The starting design was an 86-residue, three-helix minibinder modelled against the large ribosomal subunit protein uL11m from leotiomyceta. All structures and outcomes described here were computed, and none was measured in an experiment.

Target sequence: MSKGRAAGGVDQIVKLIVGAGQASPSPPVGPALGSKGVKSMDFCKEFNARTAHITTGTPMPCRVVVRPDRSFTFDVRTPHTSWLLLNAADAPVKKGSRKGASNPGHETVGSISLKHVYEIAKIKQTELRLSGLSLEGLCRSIIFQAKSIGINVVP

Starting design: GKEKKYFKKKEKEILKLFKKYLKKLDKNISEEEIDEILDEIEEYIEERMEKILKDKGKKGKKKARKFLESMKNAAEEMLEELDAED

Predicted starting complex, target first:
């Protein structure tokens, strides 16, 4: 019974952000899953297969559910709205990542058009947890988020 | 300490403003949809705060206070603009 320690436990959740097609057993993925008894290479192979159609390196939030018997499932979500906004605005890269304004409301780090807002809303609308929100509602929430991180939205 | 409590209080205030905005924006929005959006905003705030506070001492703390206050003010301004539309 080398597999089993059904410790009477509950499912454990591991939240990760992994680049599309770039999952590997190195930190942070390997240690995060290994501490839960998951063979991280199994996750990496499946994650990379599921994200093969997405632009390599796109940061994908991932929610891994580890069962007491060490089996796992996972859900890959769309990139965070802030990432999509900063990328669309071509915000300055600092230390390998794009950053929002240090003083939102008084400075901007870039501009996007309403077309960009619609494209981001369409992406976010594909998530089952957001599928009930109207496209117009998503667009307005995205505009709100853009302004709060220092991105100007133009018509 | 007192600084951590202040930062957490400001973060909660910002999230409350976002939640209020979302509810006014779409009266049929579910709590699950609200929570999904708020989770992303919270993670953005915490990531930015972590990077800002790598500057130790008074300078990092001053930048952190300015960031949170500015983000809160921007959110308040957007909410007031929405109220004025109605």

All three binder helices met the target. F18 and Y21 from the first helix and A75 and M78 from the third gathered around the target's F144. Along the second helix, binder E40 paired with target K124, Y44 lay against target S82 and I149, and R48 reached a target loop at G100 and S102. Further along that loop, target P104 rested against binder F67 and S70.

Trial 1 combined I to L at position 41 with G to K at position 57. I41 had rested on target Q145, while G57 sat in a binder loop with no lasting target contact. The variant ranked about the same, so the start remained the best design so far. Neither new residue held a steady contact, suggesting that the isoleucine's touch on Q145 was worth little.

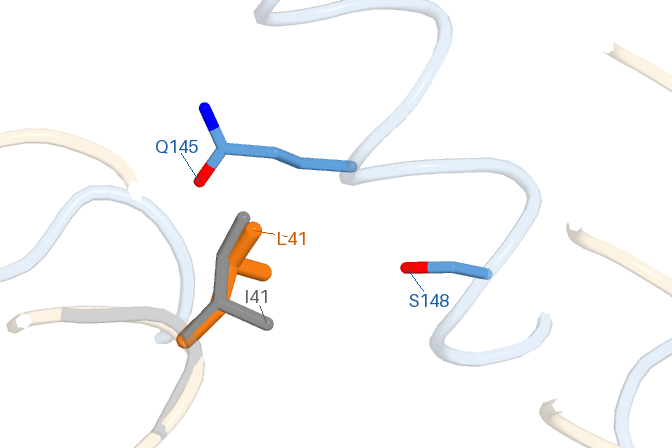
I to L at position 41, with the old side chain in gray, the new one in orange and target Q145 and S148 in blue. Each close-up shows one of several predicted models, with close polar atoms joined by dashes; the text follows the consensus of the predictions, so the two can differ.

Trial 2 was R to D at position 48, where the arginine hydrogen-bonded to target S102 and the backbone of G100. Computed binding went down, and the arginine stayed. The variant could not be placed reliably, but aspartate is much shorter and cannot donate those hydrogen bonds, which probably loosened the hold on the loop.

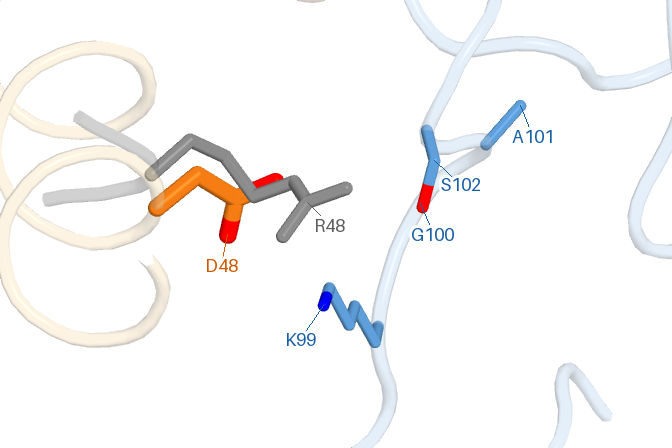
R to D at position 48, beside target K99, G100, A101 and S102.

In trial 3 the replacement was A to W at position 75, whose methyl group sat against target F144. This ranked far worse and was dropped. No dependable pose emerged. Most likely, the space beside F144 could not take a bulky indole ring.

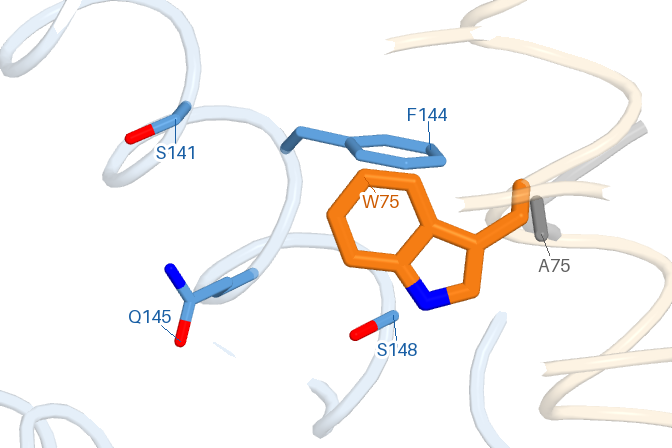
A to W at position 75, laid onto the earlier design's pose near target S141, F144, Q145 and S148.

Trial 4 made E to D at position 32, a second-helix residue that lay against target R129 and formed a salt bridge with it. Computed binding was essentially unchanged, and E32 was retained. Aspartate gave up the packing but kept the salt bridge, so the extra length seemed to matter little.

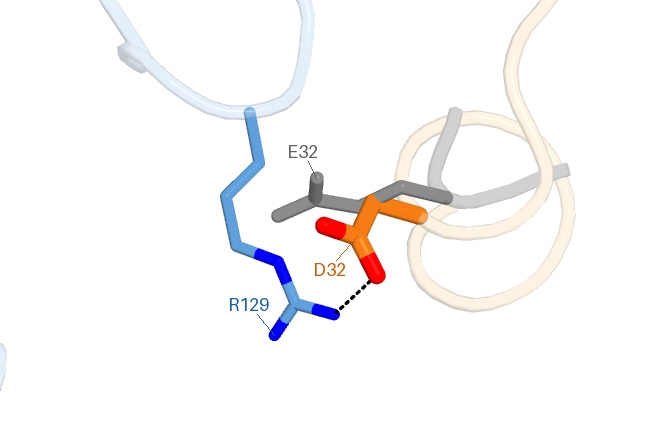
E to D at position 32, next to target R129.

Trial 5 paired F to L at position 18 with Y to I at position 21. Both rings had touched target F144, and F18 also met target S148. The variant was expected to be a weaker binder and was set aside. Its placement was uncertain. Smaller aliphatic side chains may have covered F144 less well, though the loss cannot be assigned to either replacement alone.

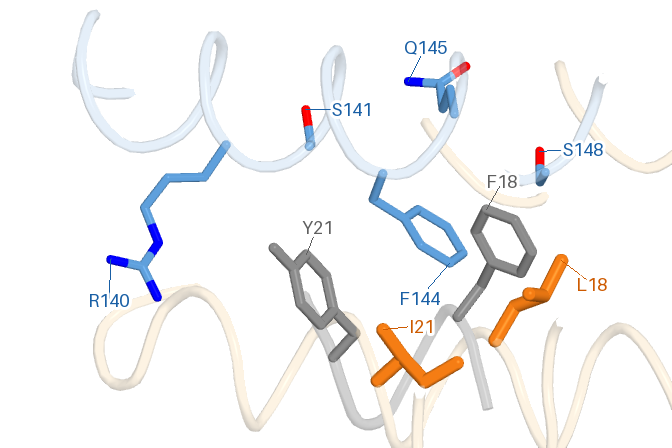
F to L at position 18 and Y to I at position 21, with target residues including F144 and S148.

Trial 6 reversed a charge with K to E at position 51. The lysine had hydrogen-bonded to target S97 and leaned on target K99. Computed binding went up, making this the best design so far. E51 lost the bond to S97 but stayed against K99 and formed a salt bridge with it. Turning two neighboring positive charges into an attractive pair is the likely explanation.

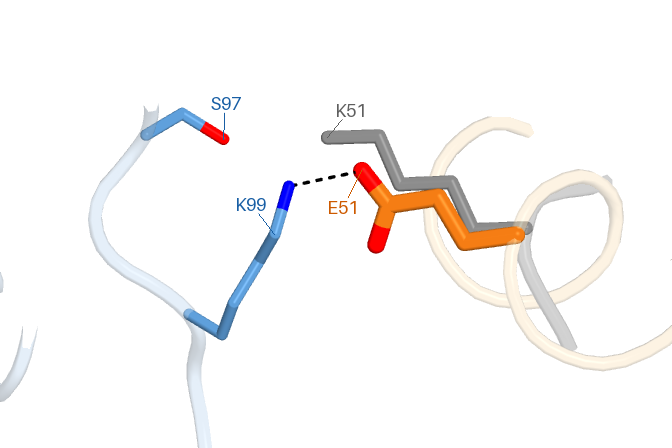
K to E at position 51, with target S97 and K99.

With E51 carried forward, trial 7 tested S to L at position 70. The serine had hydrogen-bonded to target N103 and fitted against both N103 and P104. The variant ranked far worse, so S70 stayed. Leucine still touched both residues and also reached target H106, but the hydrogen bond disappeared and binder F67 lost a contact with target S102. This loop appeared to favor a small polar partner over added hydrophobic surface.

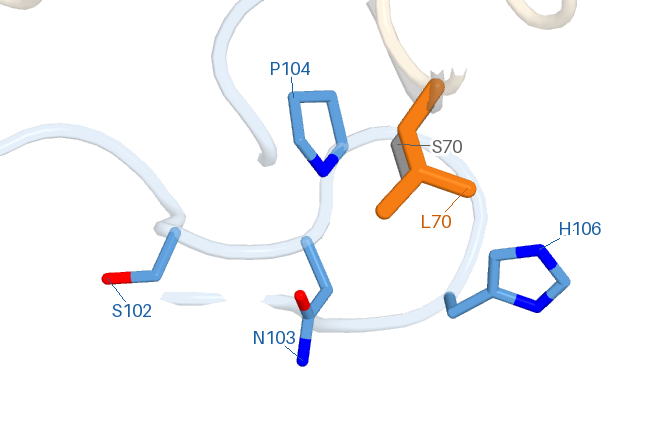
S to L at position 70, alongside target S102, N103, P104 and H106.

Trial 8 was Y to L at position 44, where the ring lay on target S82 and I149. Computed binding went down, and the replacement was not kept. Leucine touched target S82 and Q145 but no longer I149, and the binder shifted. Binder F18 picked up target S141, and binder I41 and M71 picked up target F144. Meanwhile binder Y21 left F144, D26 left target L133, and E33 lost its hydrogen bond to the backbone of target G132. The tyrosine probably helped set the seating of the whole binder.

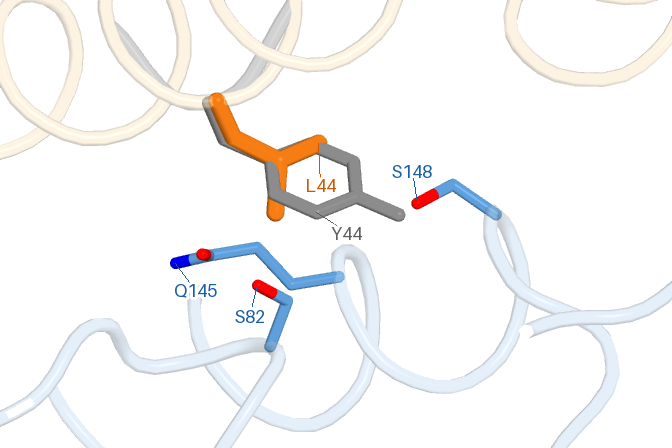
Y to L at position 44, with the old binder laid onto the new pose near target S82, Q145 and S148.

In trial 9, E to D at position 36 shortened a residue that had salt bridges to target R77 and R129 and also rested on R129. The ranking hardly moved, and E36 remained. Aspartate kept its contacts with R129 and lost R77, suggesting that the bridge to R77 was dispensable in this setting.

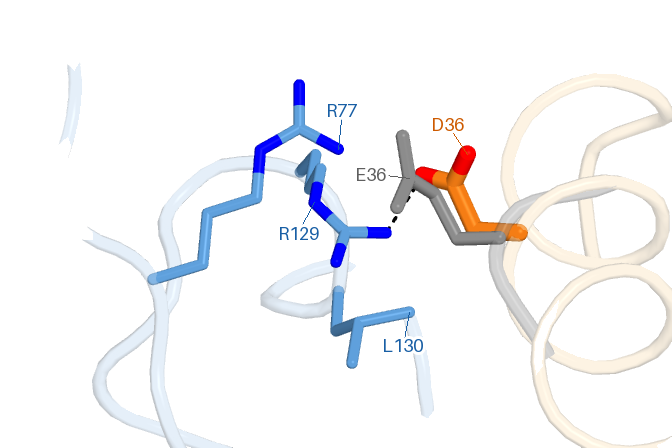
E to D at position 36, with target R77, R129 and L130.

Trial 10 made E to N at position 40. Besides its salt bridge to target K124, this glutamate lay against target H80 and hydrogen-bonded to the side chain and backbone of target T81. Computed binding went down sharply, and E40 was kept. There was no trustworthy pose to inspect, but a shorter, neutral amide cannot form the salt bridge and would probably struggle to reach T81.

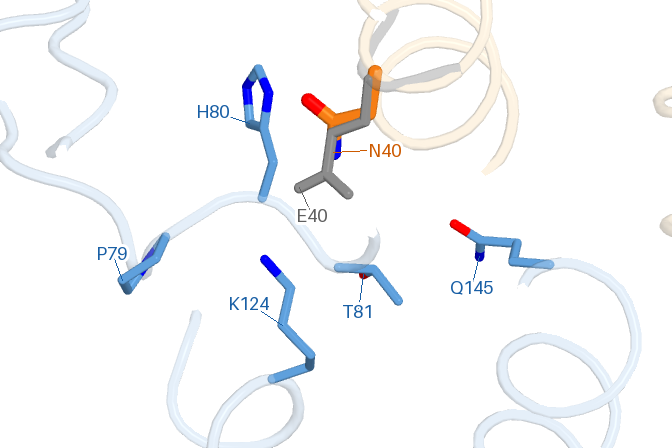
E to N at position 40, laid onto the earlier design's pose near target H80, T81 and K124.

Trial 11 was I to F at position 37, a second-helix contact with target L130. It ranked worse and was discarded. The ring kept L130 and added target L133, L138 and S141, while binder E33 also gained a contact with L133. Those additions do not explain the decline, and they show why a longer contact list need not mean a better prediction.

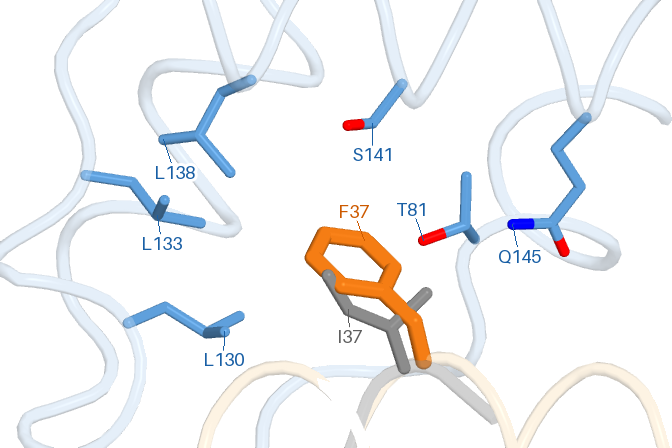
I to F at position 37, among target residues including L130, L133, L138 and S141.

Trial 12 joined R to D at position 48 with S to K at position 70. Both original residues hydrogen-bonded to the same target loop, R48 at G100 and S102, and S70 at N103. The pair was expected to make a far weaker binder, and neither replacement was adopted. The pose was unresolved. The drop exceeded that for D48 alone, hinting that lysine added to the damage, although trial 2 had been run without E51.

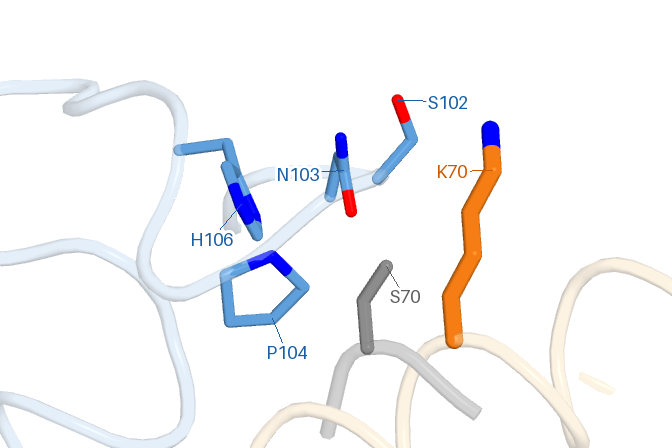
S to K at position 70, near target S102, N103, P104 and H106.

Trial 13 changed the third helix with K to L at position 66 and A to I at position 74. K66 only grazed target N103, and A74 just reached target K147 and S148. The variant ranked better and became the best design so far, carrying both replacements forward. L66 stayed at the margin, whereas I74 settled against target F144, K147 and S148. Binder F67 lost its contact with target P104. Fuller packing at position 74 is a plausible reason for the gain, but neither replacement was tested alone.

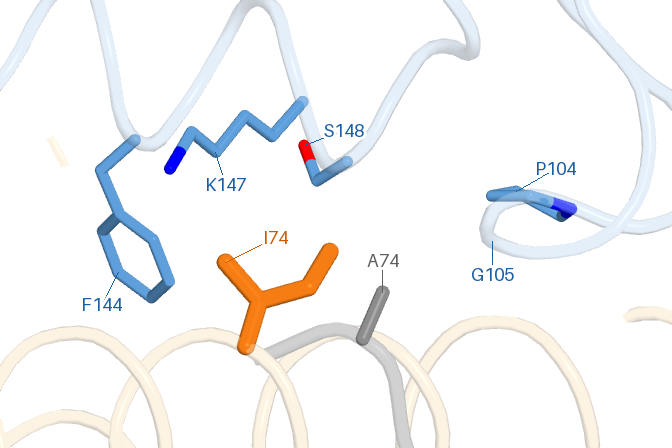
A to I at position 74, with target residues including F144, K147 and S148.

Trial 14 combined F to D at position 18 with E to D at position 33. In the best design so far, F18 lay on target R140, S141 and F144, while E33 touched target L133 and S134 and hydrogen-bonded to the side chain and backbone of S134. Computed binding went down steeply, and both were rejected. No reliable placement was found. Either a charge in the aromatic cluster or a shorter reach toward S134 could have contributed.

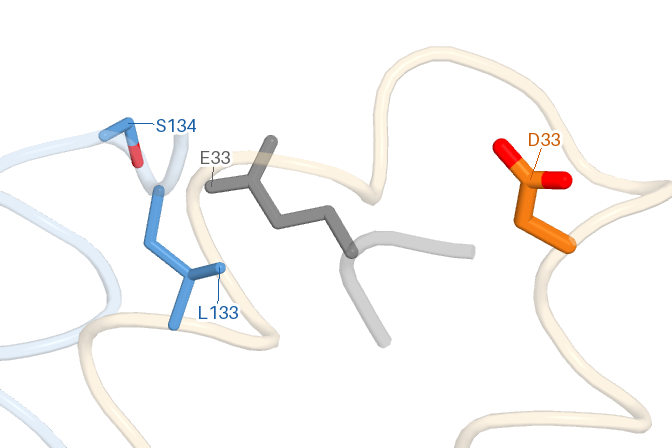
E to D at position 33, laid onto the earlier design's pose beside target L133 and S134.

Trial 15 tested F to D at position 18 on its own, removing the same ring from target R140, S141 and F144. This also ranked far worse, and F18 stayed. Again the pose was uncertain, but the likely costs were lost packing and a carboxylate in a hydrophobic site. This replacement was enough to produce a large drop, leaving the effect of D33 unknown.

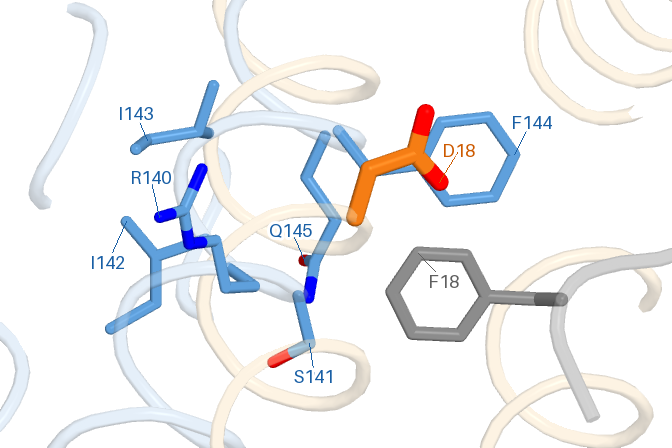
F to D at position 18, laid onto the earlier design's pose along target R140 to Q145.

Trial 16 was I to Y at position 41, where the isoleucine now touched target S141 and F144. The variant was expected to be a stronger binder and took over as the best design so far. Tyrosine lay across target F144, Q145 and S148 and hydrogen-bonded to S148, while binder F67 and M71 gained contacts with target P104. Since the earlier leucine variant had made little difference, the benefit probably came from the ring's longer reach and its hydroxyl.

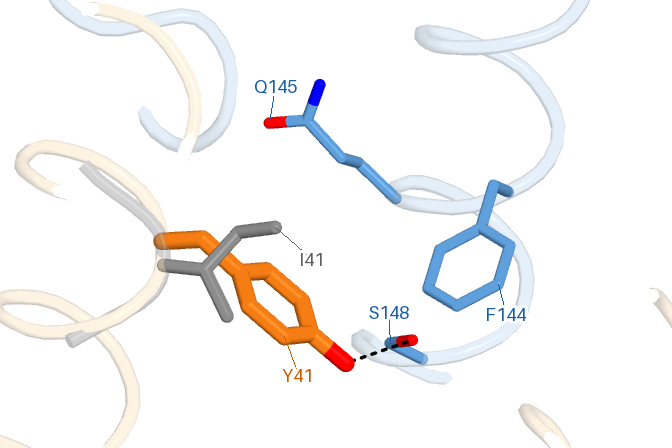
I to Y at position 41, with the old binder laid onto the new pose near target F144, Q145 and S148.

With Y41 in place, trial 17 made I to V at position 74, which by then rested on target P104 and K147. Computed binding held about level, so I74 remained. Valine kept both contacts and added target S148. Binder F18 also gained target S141, and binder S70 gained packing against target N103. Either branched side chain seemed to fill the site adequately.

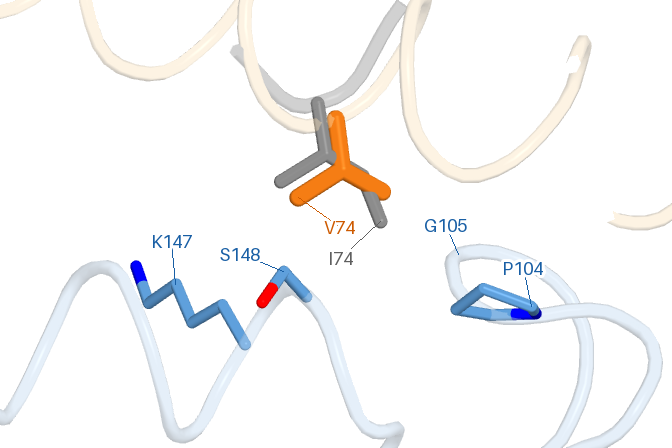
I to V at position 74, with target P104, G105, K147 and S148.

Trial 18 was L to Y at position 66, where leucine only brushed target N103. The two ranked about the same, and L66 was retained. Tyrosine made equally slight contact, consistent with a position at the edge of the interface.

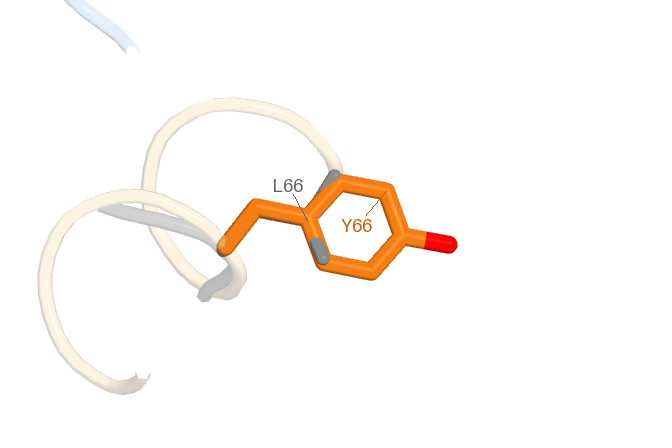
L to Y at position 66, with no target residue close enough to be drawn.

The best design overall was the one from trial 16, which ranked far better than the start and had a confidently predicted interface. It carried I to Y at position 41, K to E at position 51, K to L at position 66 and A to I at position 74.

Final design: GKEKKYFKKKEKEILKLFKKYLKKLDKNISEEEIDEILDEYEEYIEERMEEILKDKGKKGKKKARLFLESMKNIAEEMLEELDAED

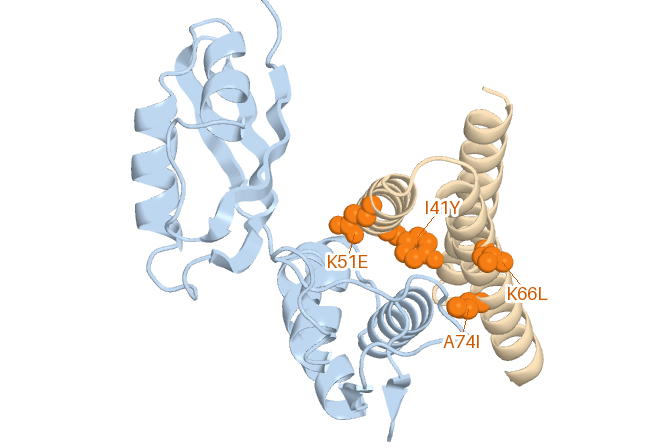
The whole final complex, with the target in pale blue, the binder in pale orange and the side chains that differ from the start as orange spheres.

Taken together, the predictions favored a snug, largely hydrophobic cover over the target helix bearing F144, K147 and S148. On the binder, that meant aromatic rings at 18 and 21 (the latter tested only in a pair), a tyrosine at 41 able to bond to S148, isoleucine or valine at 74, and a small residue at 75. A tyrosine at 44 appeared to steady the seating. Around this core, they favored glutamate at 40 for target T81 and K124, and three polar partners for the target loop from K99 to P104: arginine at 48, glutamate at 51 and serine at 70. Binder positions 32 and 36 tolerated a shorter acid, and 66 took leucine or tyrosine about equally. The replacements to avoid, by these predictions, were an acid at 18 or 48, a bulky ring at 37 or 75, leucine at 44, a short neutral residue at 40, and a larger side chain in place of the serine at 70.